Mutating a nanobody against an aphid protein

The target is the signal recognition particle 9 kDa protein from Aphidinae.

Target sequence: MYLKTWKEFETASYNLLLKDPTRVRCTMKYCHSESTVQLKVTDDISCLQFKTSDIQNVKKIEVFYATIMKQITSNEL

Starting nanobody, numbered sequentially rather than by an antibody scheme: QVQLQESGGGLVQAGGSLRLSCVASGRISSDRAAVWFRQAPGKERKFVAAIRRSRTIYAESVKGRFTISRDNAKNTVHLQMNSLKPEDTAVYYCHSMDSSPSDQYWGKGTQVTVSS

Structure prediction before any mutation:
């Protein structure tokens, strides 16, 4: 499911992570030909996606990805 | 109708502390995540901290200084803010949601101003 705004994607993603971090996977893809970044967060039940070509989103995407990956790796049990 | 109401904001000197509260009125699932966001003047709203049951997440910029907690008996979420810096100046918003995007609740915000 593609979310329309960063805020919706971010809050929905933290909600999935807080429910069960051991089920959450996060991927980030950069499409060089389109100059777009795509994020996907899933727990195999819900699939949250956000796509943007706006360079002003890059820094907050990087901060978000680091935060999410830290939580996922800390809860490997 | 569910309403979220933030309180505890104000003016404080750098290095000081504030404790924000978010109280929900109406019916809210006890298993919902609660999230604090902040928005500085002229900037986008940014994530601060989140809690669901005993699990917490913090933005790197506040980790070690802010503590989020929840009192389920009082239907209240708190944000303890220590070692405040001028860059923490913002309107702080409380948000609550479950897995459904249509089941979201937002507060009206409380102003925090940190002077040097």
């Amino acid at each position: 499911m593609y979310l329309k705004t960063w805020k919706e994607f971010e809050t929905a993603s933290y909600n999935l992570l807080l429910k069960d971090p051991t089920r959450v996977r996060c991927t980030m893809k950069y499409c060089h030909s389109e100059s777009t970044v795509q994020l996907k967060v899933t727990d195999d039940i819900s699939c949250l996606q956000f796509k943007t070509s706006d360079i002003q989103n890059v820094k907050k995407i990087e901060v978000f990805y680091a935060t999410i990956m830290k939580q996922i790796t800390s809860n490997e049990l | 109708q569910v309403q979220l109401q933030e309180s505890g904001g104000g003016l404080v000197q750098a290095g000081g502390s504030l404790r924000l509260s978010c109280v929900a009125s109406g019916r809210i699932s006890s298993d919902r995540a609660a999230v604090w966001f902040r928005q500085a003047p002229g900037k986008e709203r940014k994530f601060v901290a989140a809690i669901r049951r005993s699990r917490t997440i913090y933005a790197e910029s506040v980790k070690g200084r802010f503590t989020i907690s929840r009192d389920n008996a009082k239907n209240t979420v708190h944000l303890q803010m220590n070692s405040l810096k001028p860059e923490d100046t913002a309107v702080y918003y409380c948000h609550s949601m479950d897995s459904s995007p249509s089941d979201q609740y937002w507060g009206k915000g409380t102003q925090v101003t940190v002077s040097s």

Every structure and binding outcome here comes from prediction, not measurement.

True or false: valine in place of Ile51 would cost the binder some predicted binding? Ile51, in CDR2, only grazes target Leu18.

Result: False; predicted binding is retained. The variant cannot be placed reliably on the target, so contacts offer no explanation. The starting design is kept.

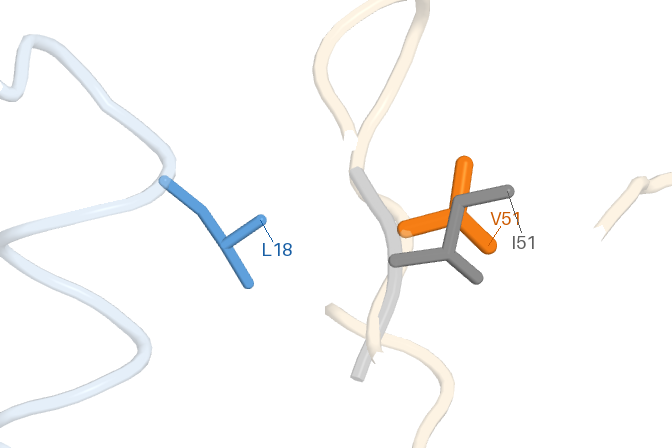
Valine (orange) in place of binder Ile51 (gray), with target Leu18 (blue). In every panel, a dashed line is a polar contact in that particular model; the text counts only contacts that most of the models share.

Can I order glutamate in place of His95 and valine in place of Pro101 without expecting to lose binding? In the binder's CDR3, His95 rests on target Thr11, and Pro101 hardly reaches target Met1.

Result: Yes, predicted binding holds steady. Glu95 forms a salt bridge with target Lys7 and Val101 meets target Glu8, while binder Phe37 leaves target Thr11. Gains and losses may cancel, and neither mutation is kept.

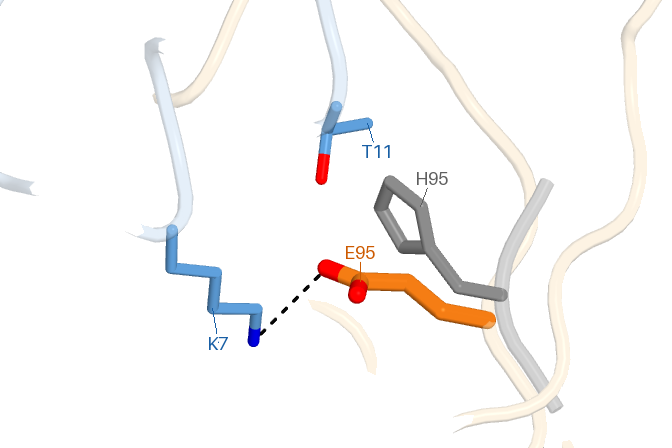
Glutamate in place of binder His95, with target Lys7 and Thr11.

Is predicted binding worse or better with methionine in place of Arg55? This CDR2 arginine lies against target Leu18 and Pro21 and hydrogen-bonds to the backbone of target Lys19.

Result: Worse, with no dependable model of the complex. Methionine's side chain cannot donate that hydrogen bond, which may explain the loss. Arg55 stays.

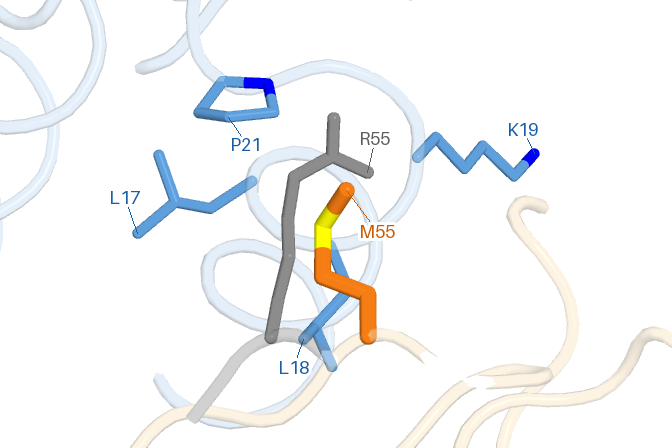
Methionine in place of binder Arg55, with target Leu18, Lys19 and Pro21.

True or false: leucine in place of Ile51 and threonine in place of Ile57 would cost the binder some predicted binding? Ile51 skims target Leu18, while Ile57, also in CDR2, sits against target Tyr14, Leu17, Leu18 and Gln71.

Result: True, predicted binding is lost, and the pose is uncertain. Small, polar threonine may suit this largely hydrophobic patch poorly, though either mutation could be responsible. Both are dropped.

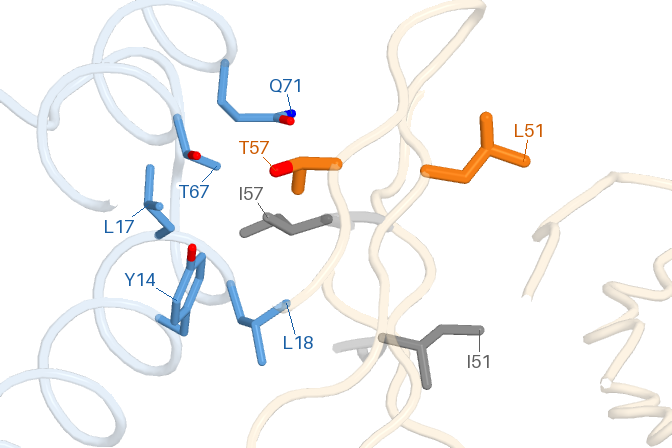
Leucine and threonine in place of binder Ile51 and Ile57, with target Tyr14, Leu17 and Leu18.

Can I order asparagine in place of Arg52 and aspartate in place of Ser99 without expecting to lose binding? Arg52, in CDR2, contacts target Leu18 and Lys19. Ser99, in CDR3, just brushes target Asn15 and Lys19.

Result: Yes, predicted binding improves greatly. Asn52 still touches target Leu18, and Asp99 forms a salt bridge with target Lys19. Binder Phe37 and Ala50 gain contacts with target Glu10 and Leu18, respectively, although salt bridges to target Lys60 and Lys70 disappear. Removing a positive charge and adding a negative one plausibly suits target Lys19, but the credit cannot be divided. This becomes the best design so far.

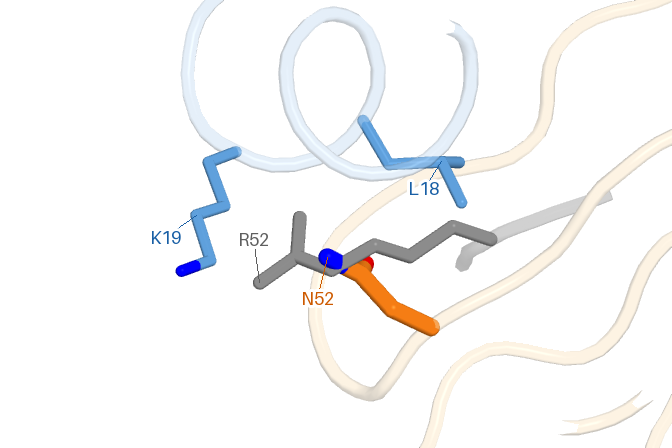
Asparagine in place of binder Arg52, with target Leu18 and Lys19.

Is predicted binding worse or better with asparagine in place of Ile57 and aspartate in place of Pro101? Binder Ile57 now covers target Leu17 and Leu18, and binder Pro101 meets target Met1, Leu3 and Ala12.

Result: Far worse, and no reliable pose emerges. Both mutations put polar groups where nonpolar surfaces met, a likely penalty. Neither is kept.

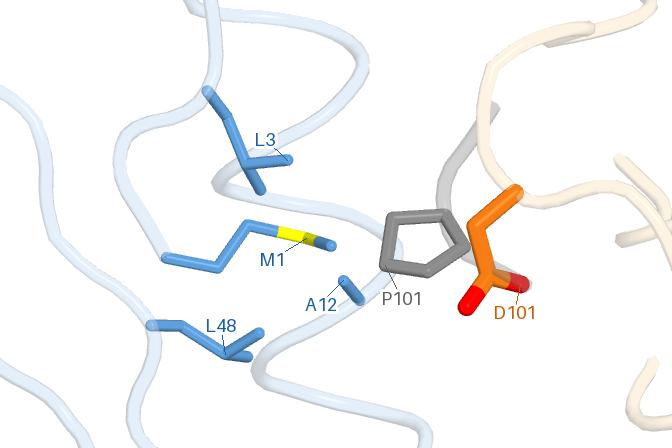
Aspartate in place of binder Pro101, overlaid on the earlier pose, with target Met1, Leu3 and Ala12.

True or false: glutamine in place of Ile57 and asparagine in place of Asp98 would cost the binder some predicted binding? Ile57 lies on target Leu17 and Leu18, whereas Asp98, in CDR3, scarcely meets target Asn15.

Result: True, much predicted binding is lost, and both mutations are dropped. The complex is too uncertain to read, but an amide facing the target's leucines is again a reasonable suspect.

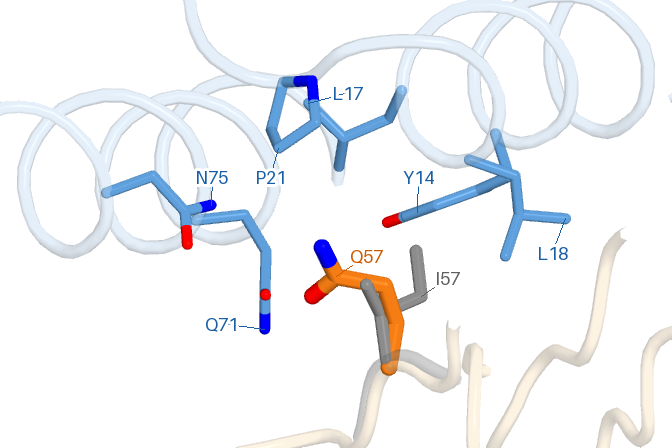
Glutamine in place of binder Ile57, overlaid on the earlier pose, with target Tyr14, Leu17 and Leu18.

Can I order tyrosine in place of Met97 without expecting to lose binding? This CDR3 methionine nestles against target Thr11, Ala12 and Asn15.

Result: No, predicted binding drops. Tyrosine touches the same residues, so the contacts do not explain it. A rigid ring may follow the helix surface less well than flexible methionine, which stays.

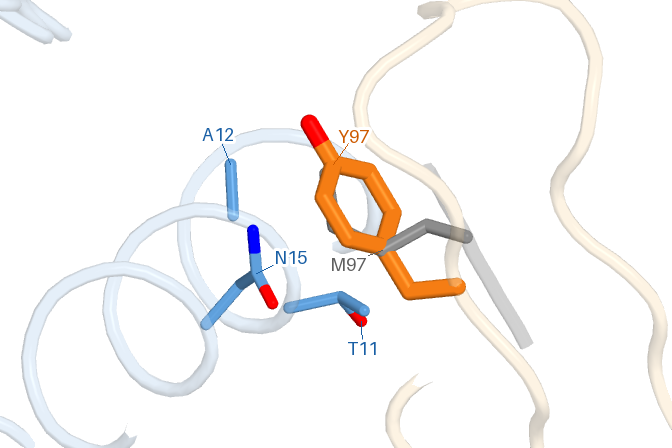
Tyrosine in place of binder Met97, with target Thr11, Ala12 and Asn15.

Is predicted binding worse or better with leucine in place of Ile57 and aspartate in place of His95? Binder Ile57 contacts target Leu17 and Leu18, and binder His95 touches and hydrogen-bonds to target Thr11.

Result: Better. Leu57 still covers both leucines, while Asp95 keeps the hydrogen bond and adds a salt bridge to target Lys7. Binder Ala33 and Tyr105 gain backbone hydrogen bonds to target Asn15 and Lys7, respectively, though binder Asp99 loses its salt bridge. Charge pairing with preserved hydrophobic contact may help, but neither mutation is tested alone. Both join the best design so far.

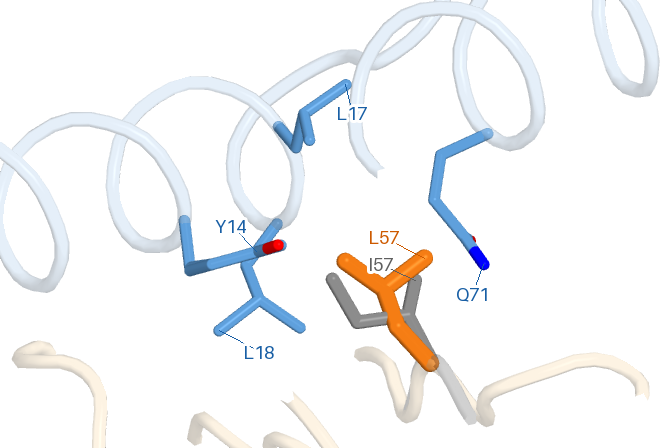
Leucine in place of binder Ile57, with target Tyr14, Leu17, Leu18 and Gln71.

True or false: asparagine in place of Tyr58 would cost the binder some predicted binding? This CDR2 residue hydrogen-bonds through its backbone to target Gln71.

Result: False; predicted binding is retained. Asparagine makes the same backbone bond, which probably explains why the swap matters little. Tyr58 stays.

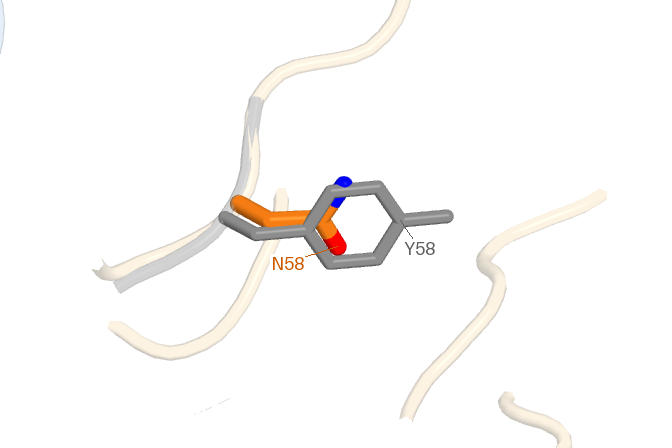
Asparagine in place of binder Tyr58, with no target residue near enough to draw.

Can I order histidine in place of Asp31 and methionine in place of Ala50 without expecting to lose binding? Asp31, in CDR1, makes marginal contact with target Asn15, and Ala50, in CDR2, sits against target Leu18.

Result: No, predicted binding drops sharply, leaving no trustworthy pose. Methionine may crowd a space that fits alanine, although the histidine could also contribute. Neither is kept.

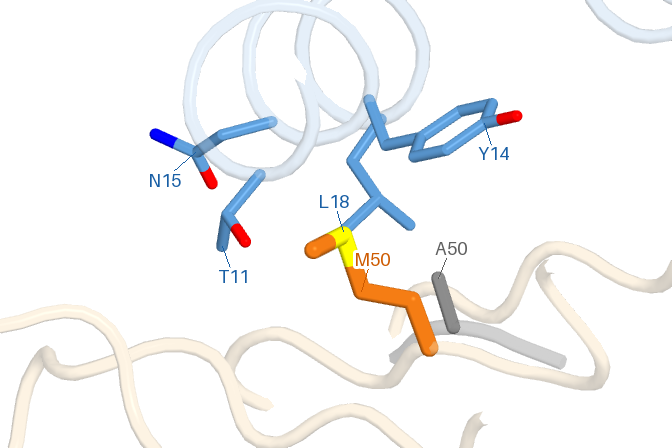
Methionine in place of binder Ala50, with target Tyr14, Asn15 and Leu18.

Is predicted binding worse or better with glycine in place of Asn52 and valine in place of Leu57? Both binder residues touch target Leu18, and Leu57 also reaches target Leu17.

Result: Worse. Gly52 nearly loses target Leu18, while Val57 keeps that contact but trades target Leu17 for Gln71. The smaller residues probably cover the leucines less fully, and both are dropped.

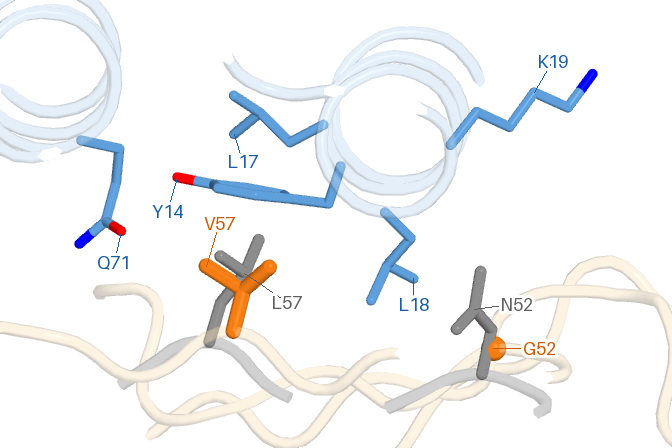
Glycine and valine in place of binder Asn52 and Leu57, with target Leu17, Leu18 and Gln71.

True or false: histidine in place of Asp95 and isoleucine in place of Met97 would cost the binder some predicted binding? Asp95 pairs with target Lys7 and hydrogen-bonds to target Thr11, while Met97 touches target Ala12 and Asn15.

Result: False; predicted binding is retained. His95 keeps the hydrogen bond but not the salt bridge, and two backbone bonds elsewhere disappear. New packing may compensate: Ile97 adds target Thr11, and binder Val35 and Phe37 meet target Tyr14. The best design so far is unchanged.

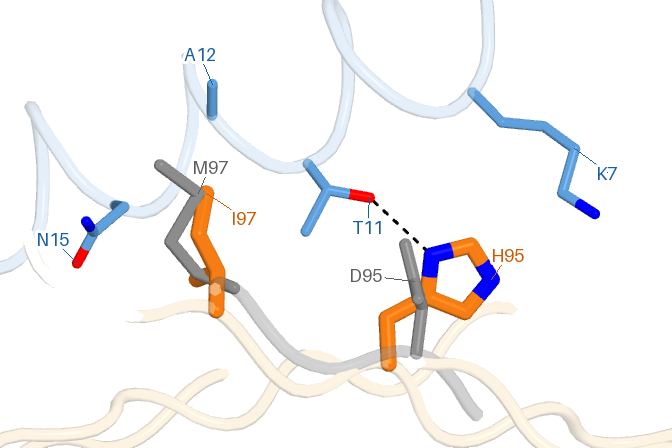
Histidine and isoleucine in place of binder Asp95 and Met97, with target Lys7, Thr11, Ala12 and Asn15.

Can I order tyrosine in place of Leu57 and serine in place of Asp103 without expecting to lose binding? Binder Leu57 rests on target Leu17 and Leu18, while Asp103, in CDR3, only grazes target Lys7.

Result: No, predicted binding falls steeply. Tyr57 touches both leucines and target Gln71, and the Ser103 backbone hydrogen-bonds to target Lys7. Binder Glu44 loses target Lys60, and binder Tyr105 loses its backbone bond. The bulky ring may shift the binder, but this pair alone cannot show that. The variant is set aside.

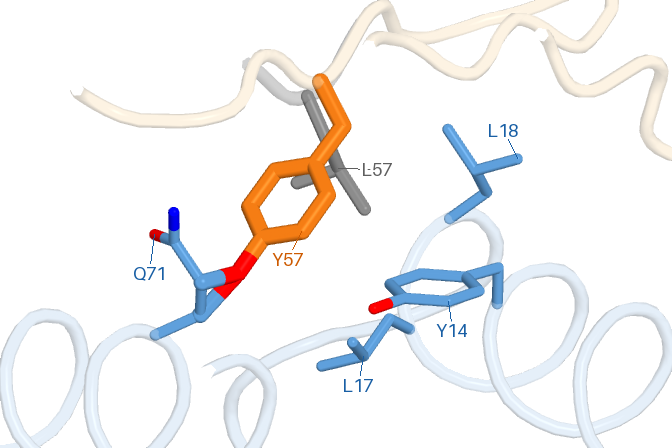
Tyrosine in place of binder Leu57, with target Leu17, Leu18 and Gln71.

Is predicted binding worse or better with histidine in place of Leu57? This replaces the binder side chain lying across target Leu17 and Leu18.

Result: Far worse, with no convincing placement on the target. A polar ring is probably a poor match for the two leucines. Leu57 stays.

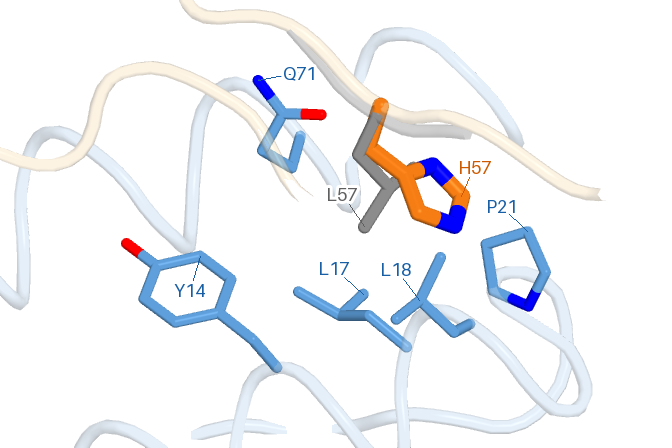
Histidine in place of binder Leu57, overlaid on the earlier pose, with target Tyr14, Leu17 and Leu18.

True or false: tryptophan in place of Asn52 would cost the binder some predicted binding? Asn52 leans on target Leu18.

Result: True, the predicted loss is large. Trp52 reaches target Leu18 and Lys19, but binder Arg55 leaves target Pro21, binder Lys46 leaves target Val63, and binder Tyr105 loses its backbone bond. The large ring may unseat these contacts, and it is not kept.

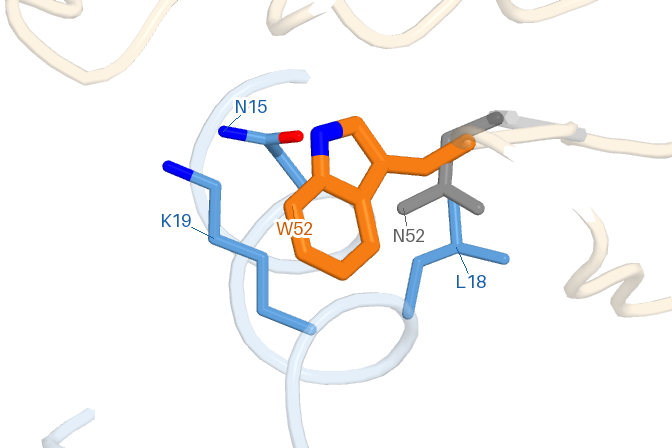
Tryptophan in place of binder Asn52, with target Asn15, Leu18 and Lys19.

Can I order serine in place of Asn52 without expecting to lose binding? The binder's contact at stake is again with target Leu18.

Result: No, predicted binding drops. Serine still touches that leucine, so the contacts give no clear reason; perhaps it fills the space less well. Asn52 stays.

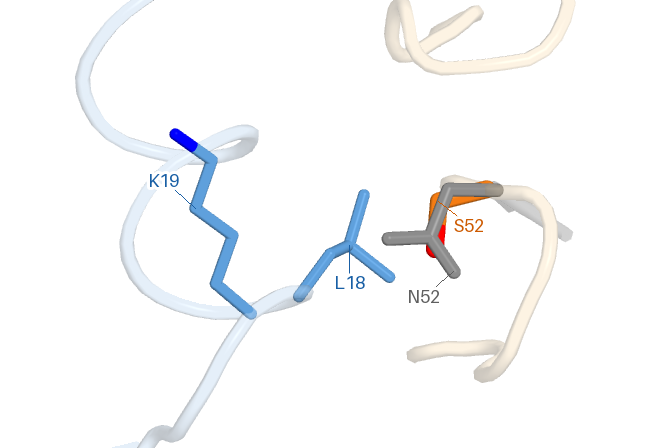
Serine in place of binder Asn52, with target Leu18 and Lys19.

Is predicted binding worse or better with serine in place of Asp103 alone? This binder aspartate makes only glancing contact with target Lys7.

Result: Better, making this the best design so far. The Ser103 backbone hydrogen-bonds to target Lys7, although binder Ala33 and Tyr105 lose their backbone bonds. Serine may let the loop settle more favorably against the lysine. This also points to binder Tyr57 as the likely cause of the earlier paired loss.

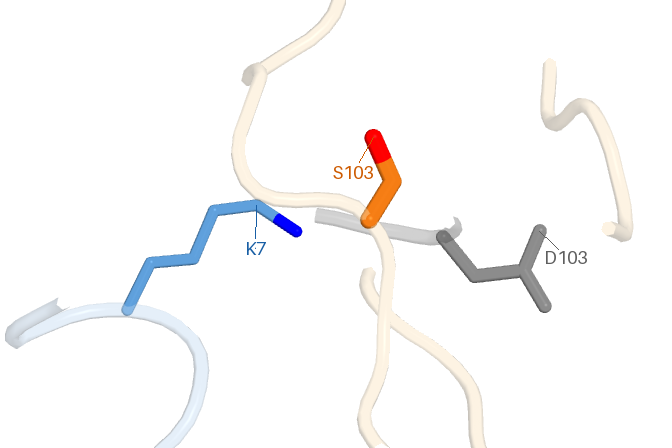
Serine in place of binder Asp103, with target Lys7.

True or false: glutamine in place of Ala33 and glutamate in place of Tyr105 would cost the binder some predicted binding? Ala33, in CDR1, touches target Asn15, and Tyr105, in CDR3, now just skims target Lys7.

Result: True, predicted binding is lost. Gln33 adds contact with target Leu18 and binder Glu60 meets target Lys70, while Glu105 forms no salt bridge. These contacts do not explain the decline. Neither mutation is kept.

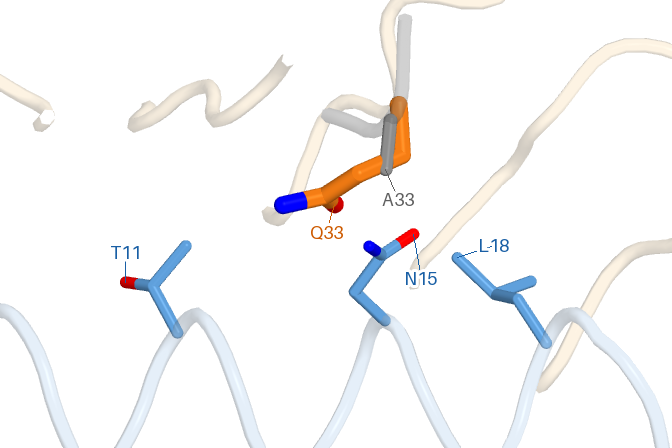
Glutamine in place of binder Ala33, with target Thr11, Asn15 and Leu18.

The best design overall carries Asn52, Leu57, Asp95, Asp99 and Ser103. Its interface is modelled with confidence, and its predicted binding is far better than the starting design's.

Final sequence: QVQLQESGGGLVQAGGSLRLSCVASGRISSDRAAVWFRQAPGKERKFVAAINRSRTLYAESVKGRFTISRDNAKNTVHLQMNSLKPEDTAVYYCDSMDDSPSSQYWGKGTQVTVSS

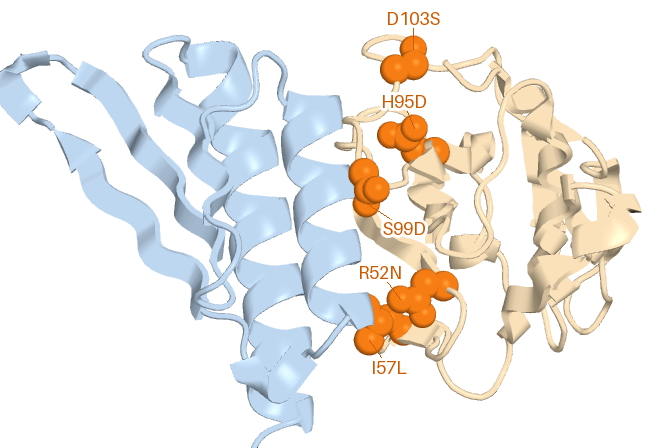
The final complex, with the target pale blue, the binder pale orange and the mutated side chains as orange spheres.

Around target Leu17 and Leu18, the predictions favor a closely fitted CDR2: leucine or isoleucine at 57, medium-sized asparagine at 52, probably a small residue at 50, and Arg55 to hydrogen-bond to the target backbone. In CDR3, they favor a hydrogen-bonding residue at 95 for target Thr11, nonaromatic hydrophobic packing at 97, and serine at 103 beside target Lys7. Binder Asp95 and Asp99 each arrive in a favorable pair, but only Asp95 keeps its salt bridge. Framework Phe37 and Phe47 cover target Tyr14, though neither is varied.

The predictions disfavor rings and probably polar side chains at binder position 57, tryptophan or very small residues at 52, methionine at 55 and tyrosine at 97. They appear to favor a close fit over bulk that simply touches more target residues.